The surface our binder covered on bacterioferritin, a bacterial iron-storage protein, was a stretch of helices and a neighbouring loop, with greasy side chains set among polar and charged ones. The binder, a 67-residue miniprotein, lay against it with its second and third helices. Nothing here was made or tested in a laboratory; the structures and binding effects were all predicted.

The target's sequence was: MAEKNITRDQLAELLNEDLAREYQAIIAYVVYSQVIKGAEYMSIADQLEQHAHEELEHALTISRQIDYLGHTPTVKAKPVKVSEDAREMLRFDLDNENETVRNYRQRVRQCEALNEFAMAEQIREILVQEQDHQIDLATALGEDVPDVGTAGD

The starting binder, our first lead, was: SDDDDSDDDEDIQAKIAELEQRAKSLPPDARELAEQFLRALKLVARAGNKSLQEVAIQILEEIFRRN

The two are predicted to dock like this:
């Protein structure tokens, strides 16, 4: 229902929330990759560095779409949580990825409802990487990837 | 080894100082975001991680371009 009633202006506002979350992710991945301790976390620390690079690409992509819709890309980031515990750092990252996957799934549907198929395609490409991030983080935690559900089952 | 590394350290410190000066002219919200990435840049500069330095610098430049 909400997806069919969304306007282009509302889509841009939601993409700005997504952009703020991308900034949150970049900061978290950069910082955690440099401070996480423990031999068992060395492999994931390298992956967090790669994740930071990919989130930069996402932020640039989303910014261009917001500009395309006639809006100004936000300069705010969602708050970065802090921890000294490696598992808690990884949990914060996974929580962020789960929320991001849920939101971008909705964005694809919203873009398609507005006939923005090229934008939807770019967001699908982001989703491929975000799923890989979920897999990396869940694996590092020794867990299965969580089911984040789908809107409009 | 150390000789070339010394020049790289001075280069990144000069870049950080330049970015800090440019951030002072930003509107409050943009300045707050830039300051977060400046702190991240300083962290990865101390670690010698040039790849992540580039990530932080690219975001900072984007913030400046838009403001």
């Amino acid at each position: 229902m909400a997806e069919k009633n969304i306007t282009r202006d509302q889509l841009a506002e939601l993409l700005n929330e997504d952009l703020a979350r991308e900034y949150q992710a970049i900061i978290a991945y950069v910082v955690y990759s440099q401070v996480i301790k423990g031999a068992e976390y060395m492999s994931i620390a390298d992956q967090l560095e790669q994740h930071a690079h990919e989130e930069l690409e996402h932020a640039l992509t989303i910014s261009r779409q917001i500009d395309y819709l006639g809006h100004t890309p936000t300069v705010k980031a969602k708050p970065v949580k802090v921890s000294e515990d490696a598992r808690e750092m990884l949990r914060f990252d996974l929580d962020n990825e789960n929320e991001t996957v849920r939101n971008y799934r909705q964005r694809v549907r919203q873009c398609e409802a507005l006939n923005e198929f090229a934008m939807a395609e770019q967001i699908r490409e982001i989703l491929v990487q975000e799923q890989d991030h979920q897999i990396d983080l869940a694996t590092a935690l020794g867990e299965d990837v969580p089911d984040v559900g789908t809107a409009g089952d | 080894s150390d000789d070339d590394d010394s020049d790289d350290d001075e280069d990144i410190q000069a870049k950080i100082a330049e970015l800090e000066q440019r951030a002072k002219s930003l509107p409050p919200d943009a300045r707050e975001l830039a300051e977060q990435f400046l702190r991240a840049l300083k962290l990865v500069a101390r670690a010698g991680n040039k790849s992540l330095q580039e990530v932080a610098i690219q975001i900072l430049e984007e913030i400046f371009r838009r403001n």

We began with valine in place of the binder's Asp29, a second-helix residue that formed a salt bridge with the target's Lys76. Under this change, predicted affinity went down. Valine touched the target's Val75 and Lys76, but that packing apparently could not replace the charge pairing.

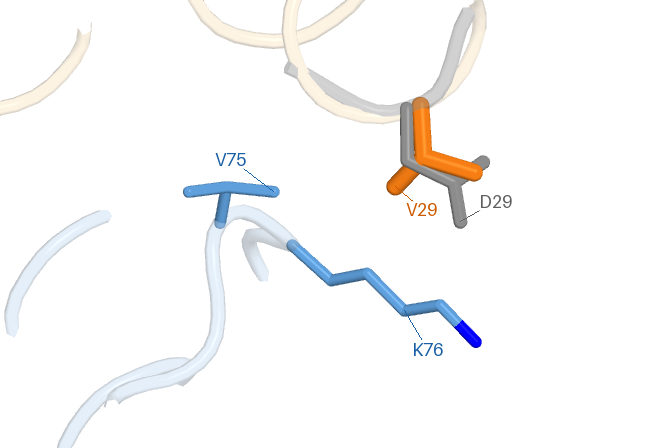
Valine in place of Asp29 near the target's Val75 and Lys76, with the old side chain gray, the new one orange and target residues blue. The close-ups each come from a single predicted structure, whose polar contacts are dashed; some don't hold up in repeat predictions, and the text doesn't count them.

The next trial put histidine in place of Glu62, which rested on the target's Leu60 from the third helix. With histidine there, affinity was predicted to rise, and this became the current lead. The ring kept Leu60, packed against the target's Tyr23, and hydrogen-bonded to both Tyr23 and Ser63. A flat, polar side chain seemed well suited to this mixed patch.

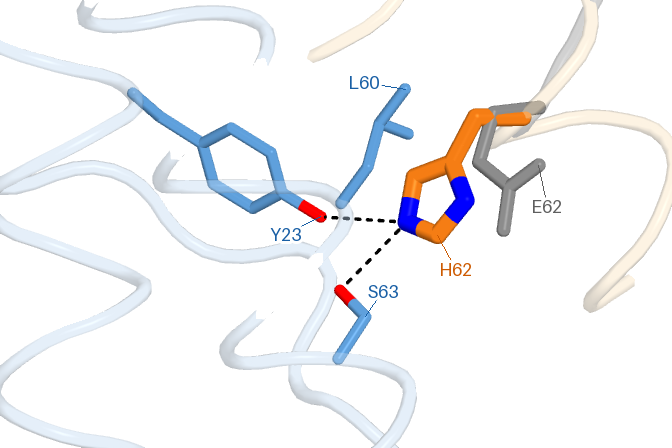
Histidine in place of Glu62, with the target's Tyr23, Leu60 and Ser63.

Then came leucine in place of Ile59, a third-helix residue lying against the target's Tyr23, Ile26 and Leu56. As far as predicted binding went, this was detrimental. Leucine kept the same partners, while the binder's Leu33 lost the target's Ala77. Perhaps its different branching fitted the space less comfortably.

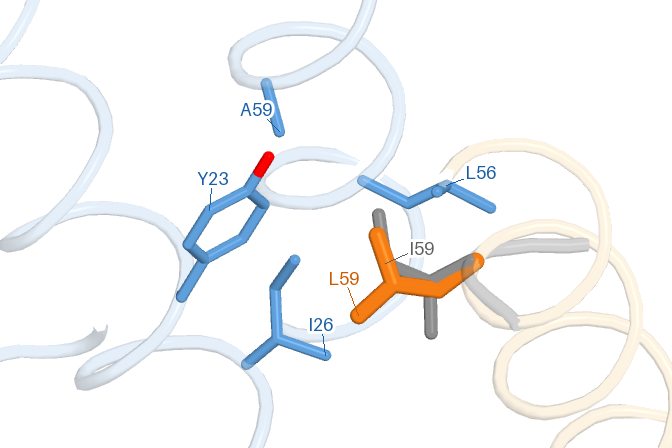
Leucine in place of Ile59, with the target's Tyr23, Ile26, Leu56 and Ala59.

Earlier in that helix, we tried phenylalanine in place of Leu52, which in the current lead touched the target's Gln34 and Glu49. When this was applied, modelled binding weakened sharply. The binder no longer had a reliable placement, suggesting that the ring was too bulky.

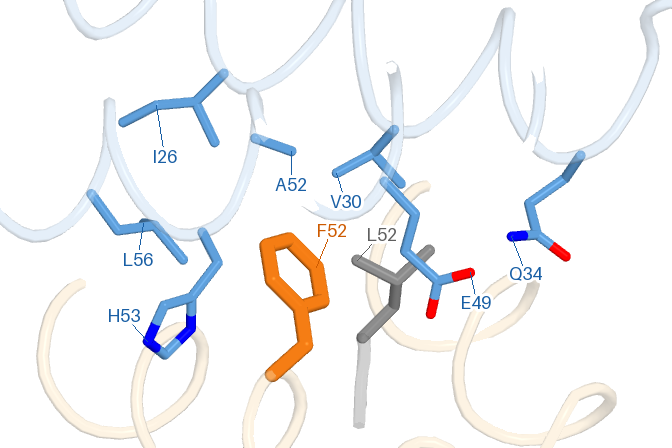
Phenylalanine in place of Leu52, with target residues including Val30, Gln34 and Glu49.

Next was asparagine in place of Ile59, the residue against the target's Tyr23, Ile26 and Leu56. Under this change, predicted affinity dropped steeply. Asparagine retained only Ile26, and burying an amide among greasy neighbours without a hydrogen-bond partner was probably costly.

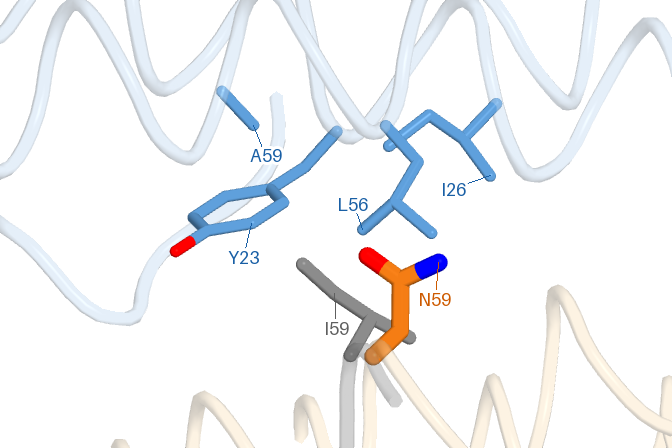
Asparagine in place of Ile59, with the target's Tyr23, Ile26, Leu56 and Ala59.

On the second helix, we tried isoleucine in place of Ala30, which sat against Val75 in the target's loop. A binder carrying it was expected to lose much of its affinity. Isoleucine still met Val75, and the binder's Leu33 picked up the target's Lys76, so the contacts offered no clear explanation. The gap may have suited only a small side chain.

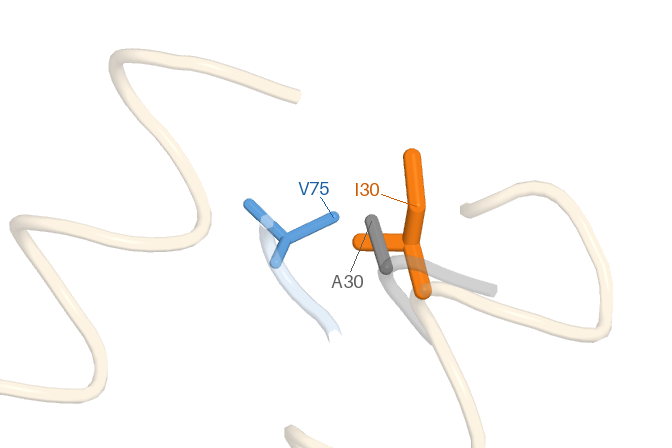
Isoleucine in place of Ala30, beside the target's Val75.

Then we put arginine in place of His62, with its hydrogen bonds to the target's Tyr23 and Ser63 and its packing on Tyr23 and Leu60. For predicted binding, this was severely detrimental. Like the original glutamate, arginine engaged only Leu60, suggesting that histidine's compact ring mattered. The binder's Leu52 also regained a contact with the target's Val30 that the starting design had made.

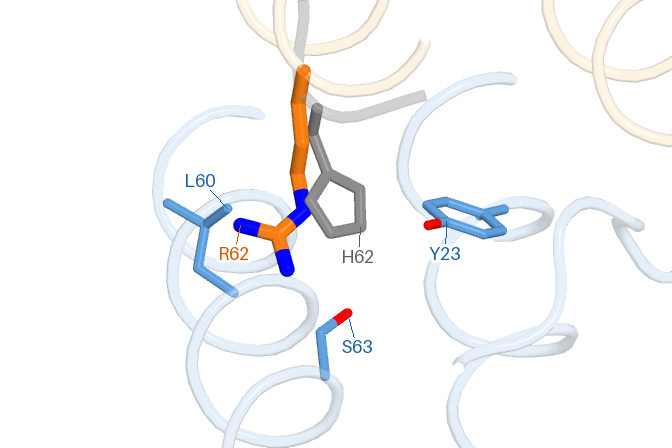
Arginine in place of His62, with the target's Tyr23, Leu60 and Ser63.

The following trial put valine in place of Ser51, which hydrogen-bonded to the target's His53 from the beginning of the third helix. Once it was applied, modelled binding became much weaker. Valine had no hydroxyl to offer and made no lasting contact, so losing that bond was the likely cause.

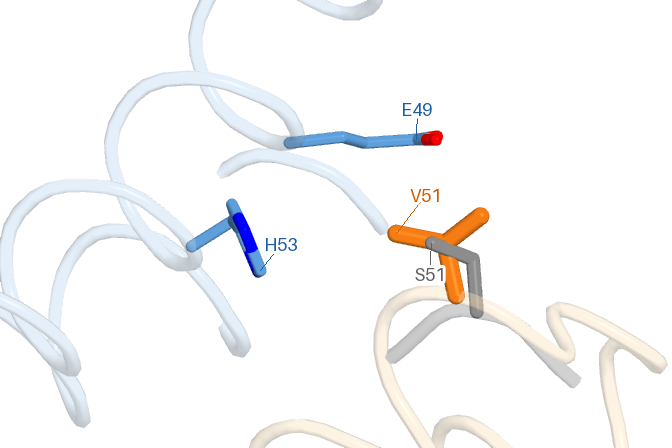
Valine in place of Ser51, with the target's Glu49 and His53.

We then tried methionine in place of Phe37, whose ring reached from the second helix to the target's Tyr23, Ile26 and Ile27. Under this change, computed affinity went far down. Methionine held only Ile27, and the binder's Leu33 lost the target's Ala77. A slender chain apparently could not cover the patch as a broad ring did.

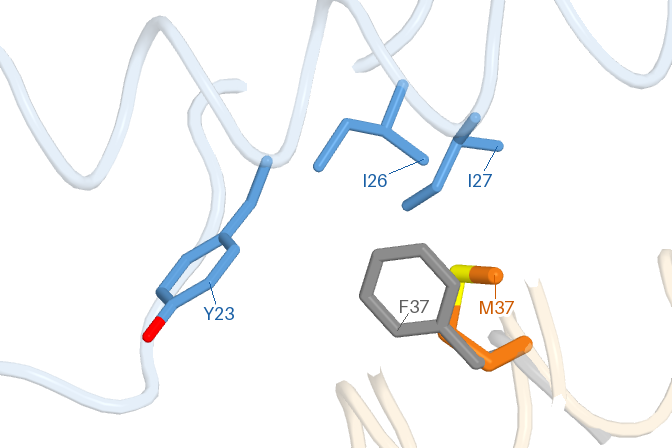
Methionine in place of Phe37, with the target's Tyr23, Ile26 and Ile27.

Over on the first helix came glutamate in place of Asp11, which had no consistent contact with the target. With it, affinity was expected to hold about steady, and the current lead stayed. Glutamate kept the same charge and likewise stood clear of the interface.

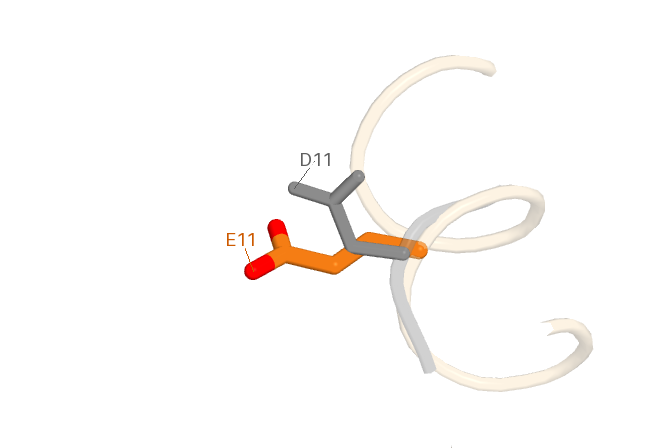
Glutamate in place of Asp11, with no target residue near enough to draw.

Next came phenylalanine in place of Gln36, a second-helix residue leaning on the target's Ile27. As far as modelled binding went, this was very harmful. The ring still touched Ile27 and found no new partner. The contacts did not account for the loss, though a rigid ring may have fitted poorly where flexible glutamine lay easily.

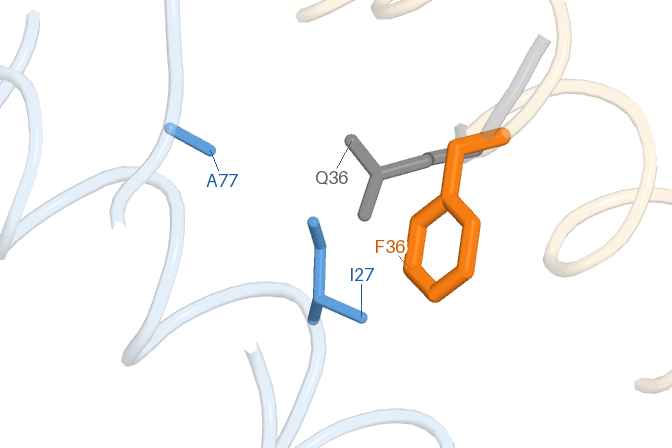
Phenylalanine in place of Gln36, with the target's Ile27 and Ala77.

We also tried leucine in place of Asp29, the salt-bridge partner of the target's Lys76. When this was applied, predicted binding weakened. Leucine touched the lysine but, like valine, could not pair with its charge, which pointed again to the value of the acid.

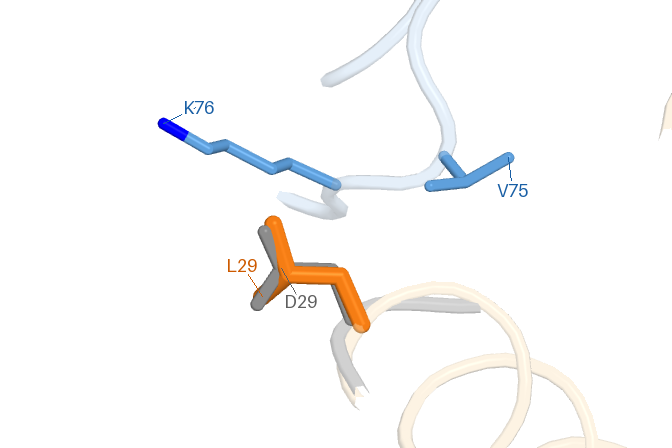
Leucine in place of Asp29, with the target's Val75 and Lys76.

Then came alanine in place of Ile59, at the spot facing the target's Tyr23, Ile26 and Leu56. Under this change, predicted affinity went up, and we had a new current lead, carrying His62 and Ala59. Alanine only grazed Leu56. The binder's Leu52 picked up the target's Val30 and its Leu33 lost the target's Ala77, but both shifts had also appeared in poorer designs, so the contacts did not explain the gain. One reading fitted every variant here: the site was tight and greasy, and a small nonpolar group let the helix settle, whereas leucine crowded it and asparagine added unwelcome polarity.

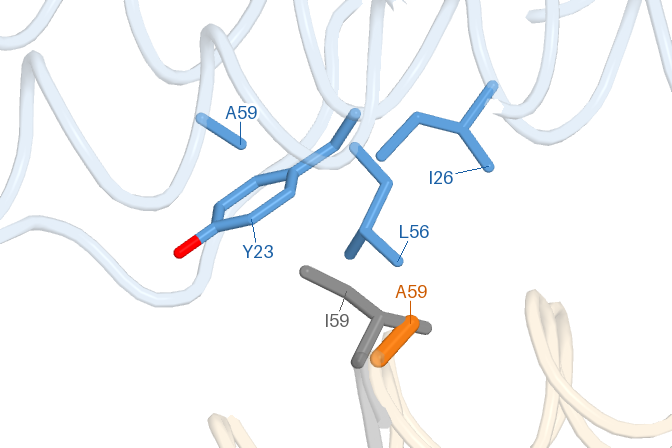
Alanine in place of Ile59, with the target's Tyr23, Ile26, Leu56 and Ala59.

From there we tried isoleucine in place of the binder's Ala56, a third-helix residue with no regular partner on the target. With it, predicted affinity stayed about level, and the change was not kept. Isoleucine did reach the target's Val30, but the added packing apparently brought no net benefit.

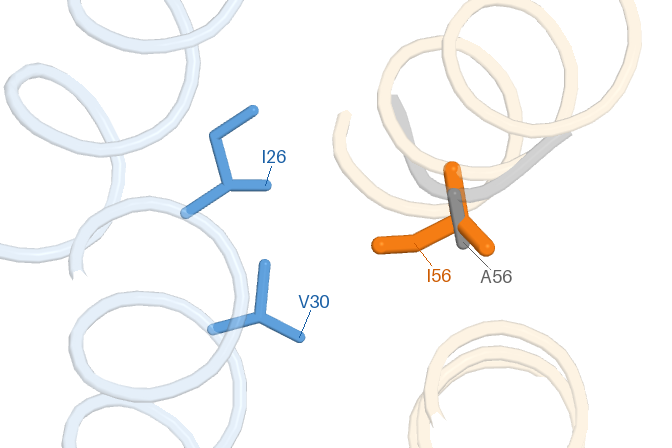
Isoleucine in place of the binder's Ala56, with the target's Ile26 and Val30.

In the loop before the third helix, we put threonine in place of the binder's Asn49, which hydrogen-bonded to the target's Glu49. For computed binding, this was detrimental. Threonine merely brushed the target's Gln34 and Glu49, and its shorter reach probably cost the hydrogen bond.

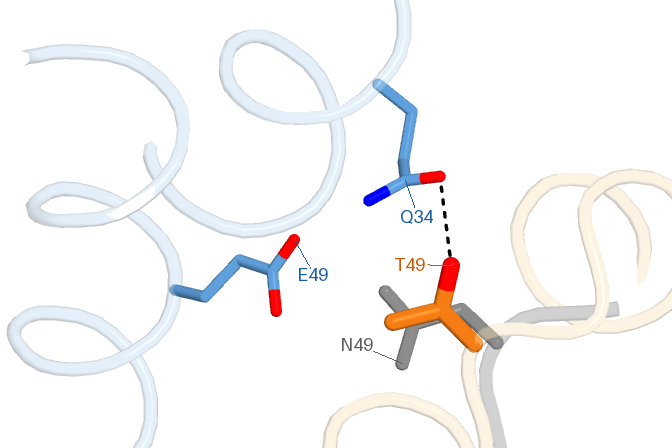
Threonine in place of the binder's Asn49, with the target's Gln34 and Glu49.

Next was glutamate in place of Phe37, the ring spanning the target's Tyr23, Ile26 and Ile27. When it was applied, predicted binding weakened greatly. No dependable arrangement of the complex emerged. Like methionine, glutamate lacked the ring, and it presumably also forced a charge onto a hydrophobic patch.

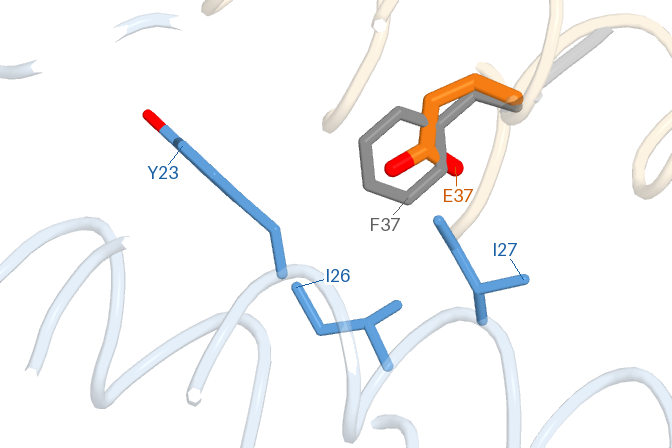
Glutamate in place of Phe37, laid onto the earlier design's pose, with the target's Tyr23, Ile26 and Ile27.

We then tried lysine in place of Arg65, a third-helix residue with no stable hold on the target. Under this change, predicted affinity was essentially unchanged, and the current lead stood. Lysine preserved the charge and made no persistent contact either.

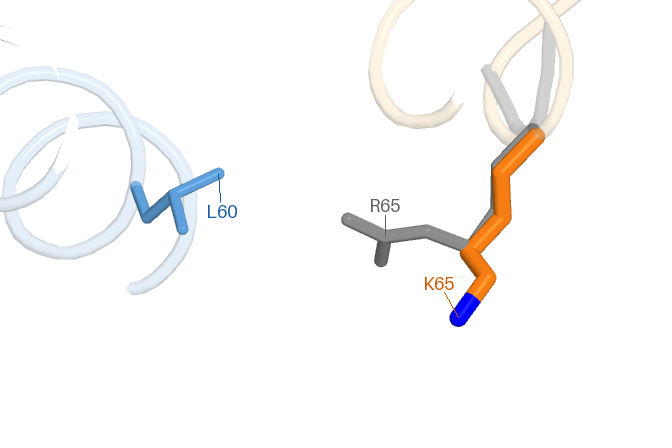
Lysine in place of Arg65, near the target's Leu60.

The best design overall thus carried histidine in place of Glu62 and alanine in place of Ile59. It was predicted to bind far better than the start, with a confidently modelled interface.

Its sequence was: SDDDDSDDDEDIQAKIAELEQRAKSLPPDARELAEQFLRALKLVARAGNKSLQEVAIQALEHIFRRN

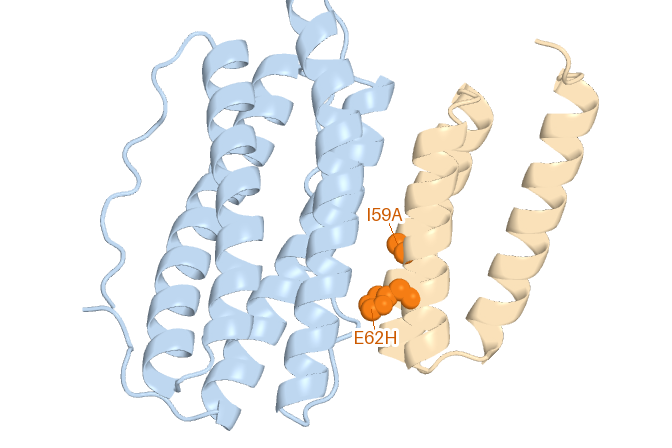
The whole final complex, with the target pale blue, the binder pale orange and the side chains that differ from the start as orange spheres.

So what did this target want? The predictions favored a hydrophobic centre, with the binder's Phe37 spread over the target's Tyr23, Ile26 and Ile27, and the binder's Leu52 against the target's Val30, Gln34 and Glu49. They favored small alanines at binder positions 30 and 59, and glutamine over an aromatic ring at 36.

Around that centre, they favored specific polar partners: the binder's Asp29 for the target's Lys76, its Asn49 for the target's Glu49, its Ser51 for the target's His53, and its His62 for the target's Tyr23 and Ser63. Binder positions 11, 56 and 65 tolerated the changes tried. The things to avoid, by these predictions, were trading those polar partners for greasy side chains, putting polar or charged groups into the hydrophobic centre, and adding bulk where the binder already met the target.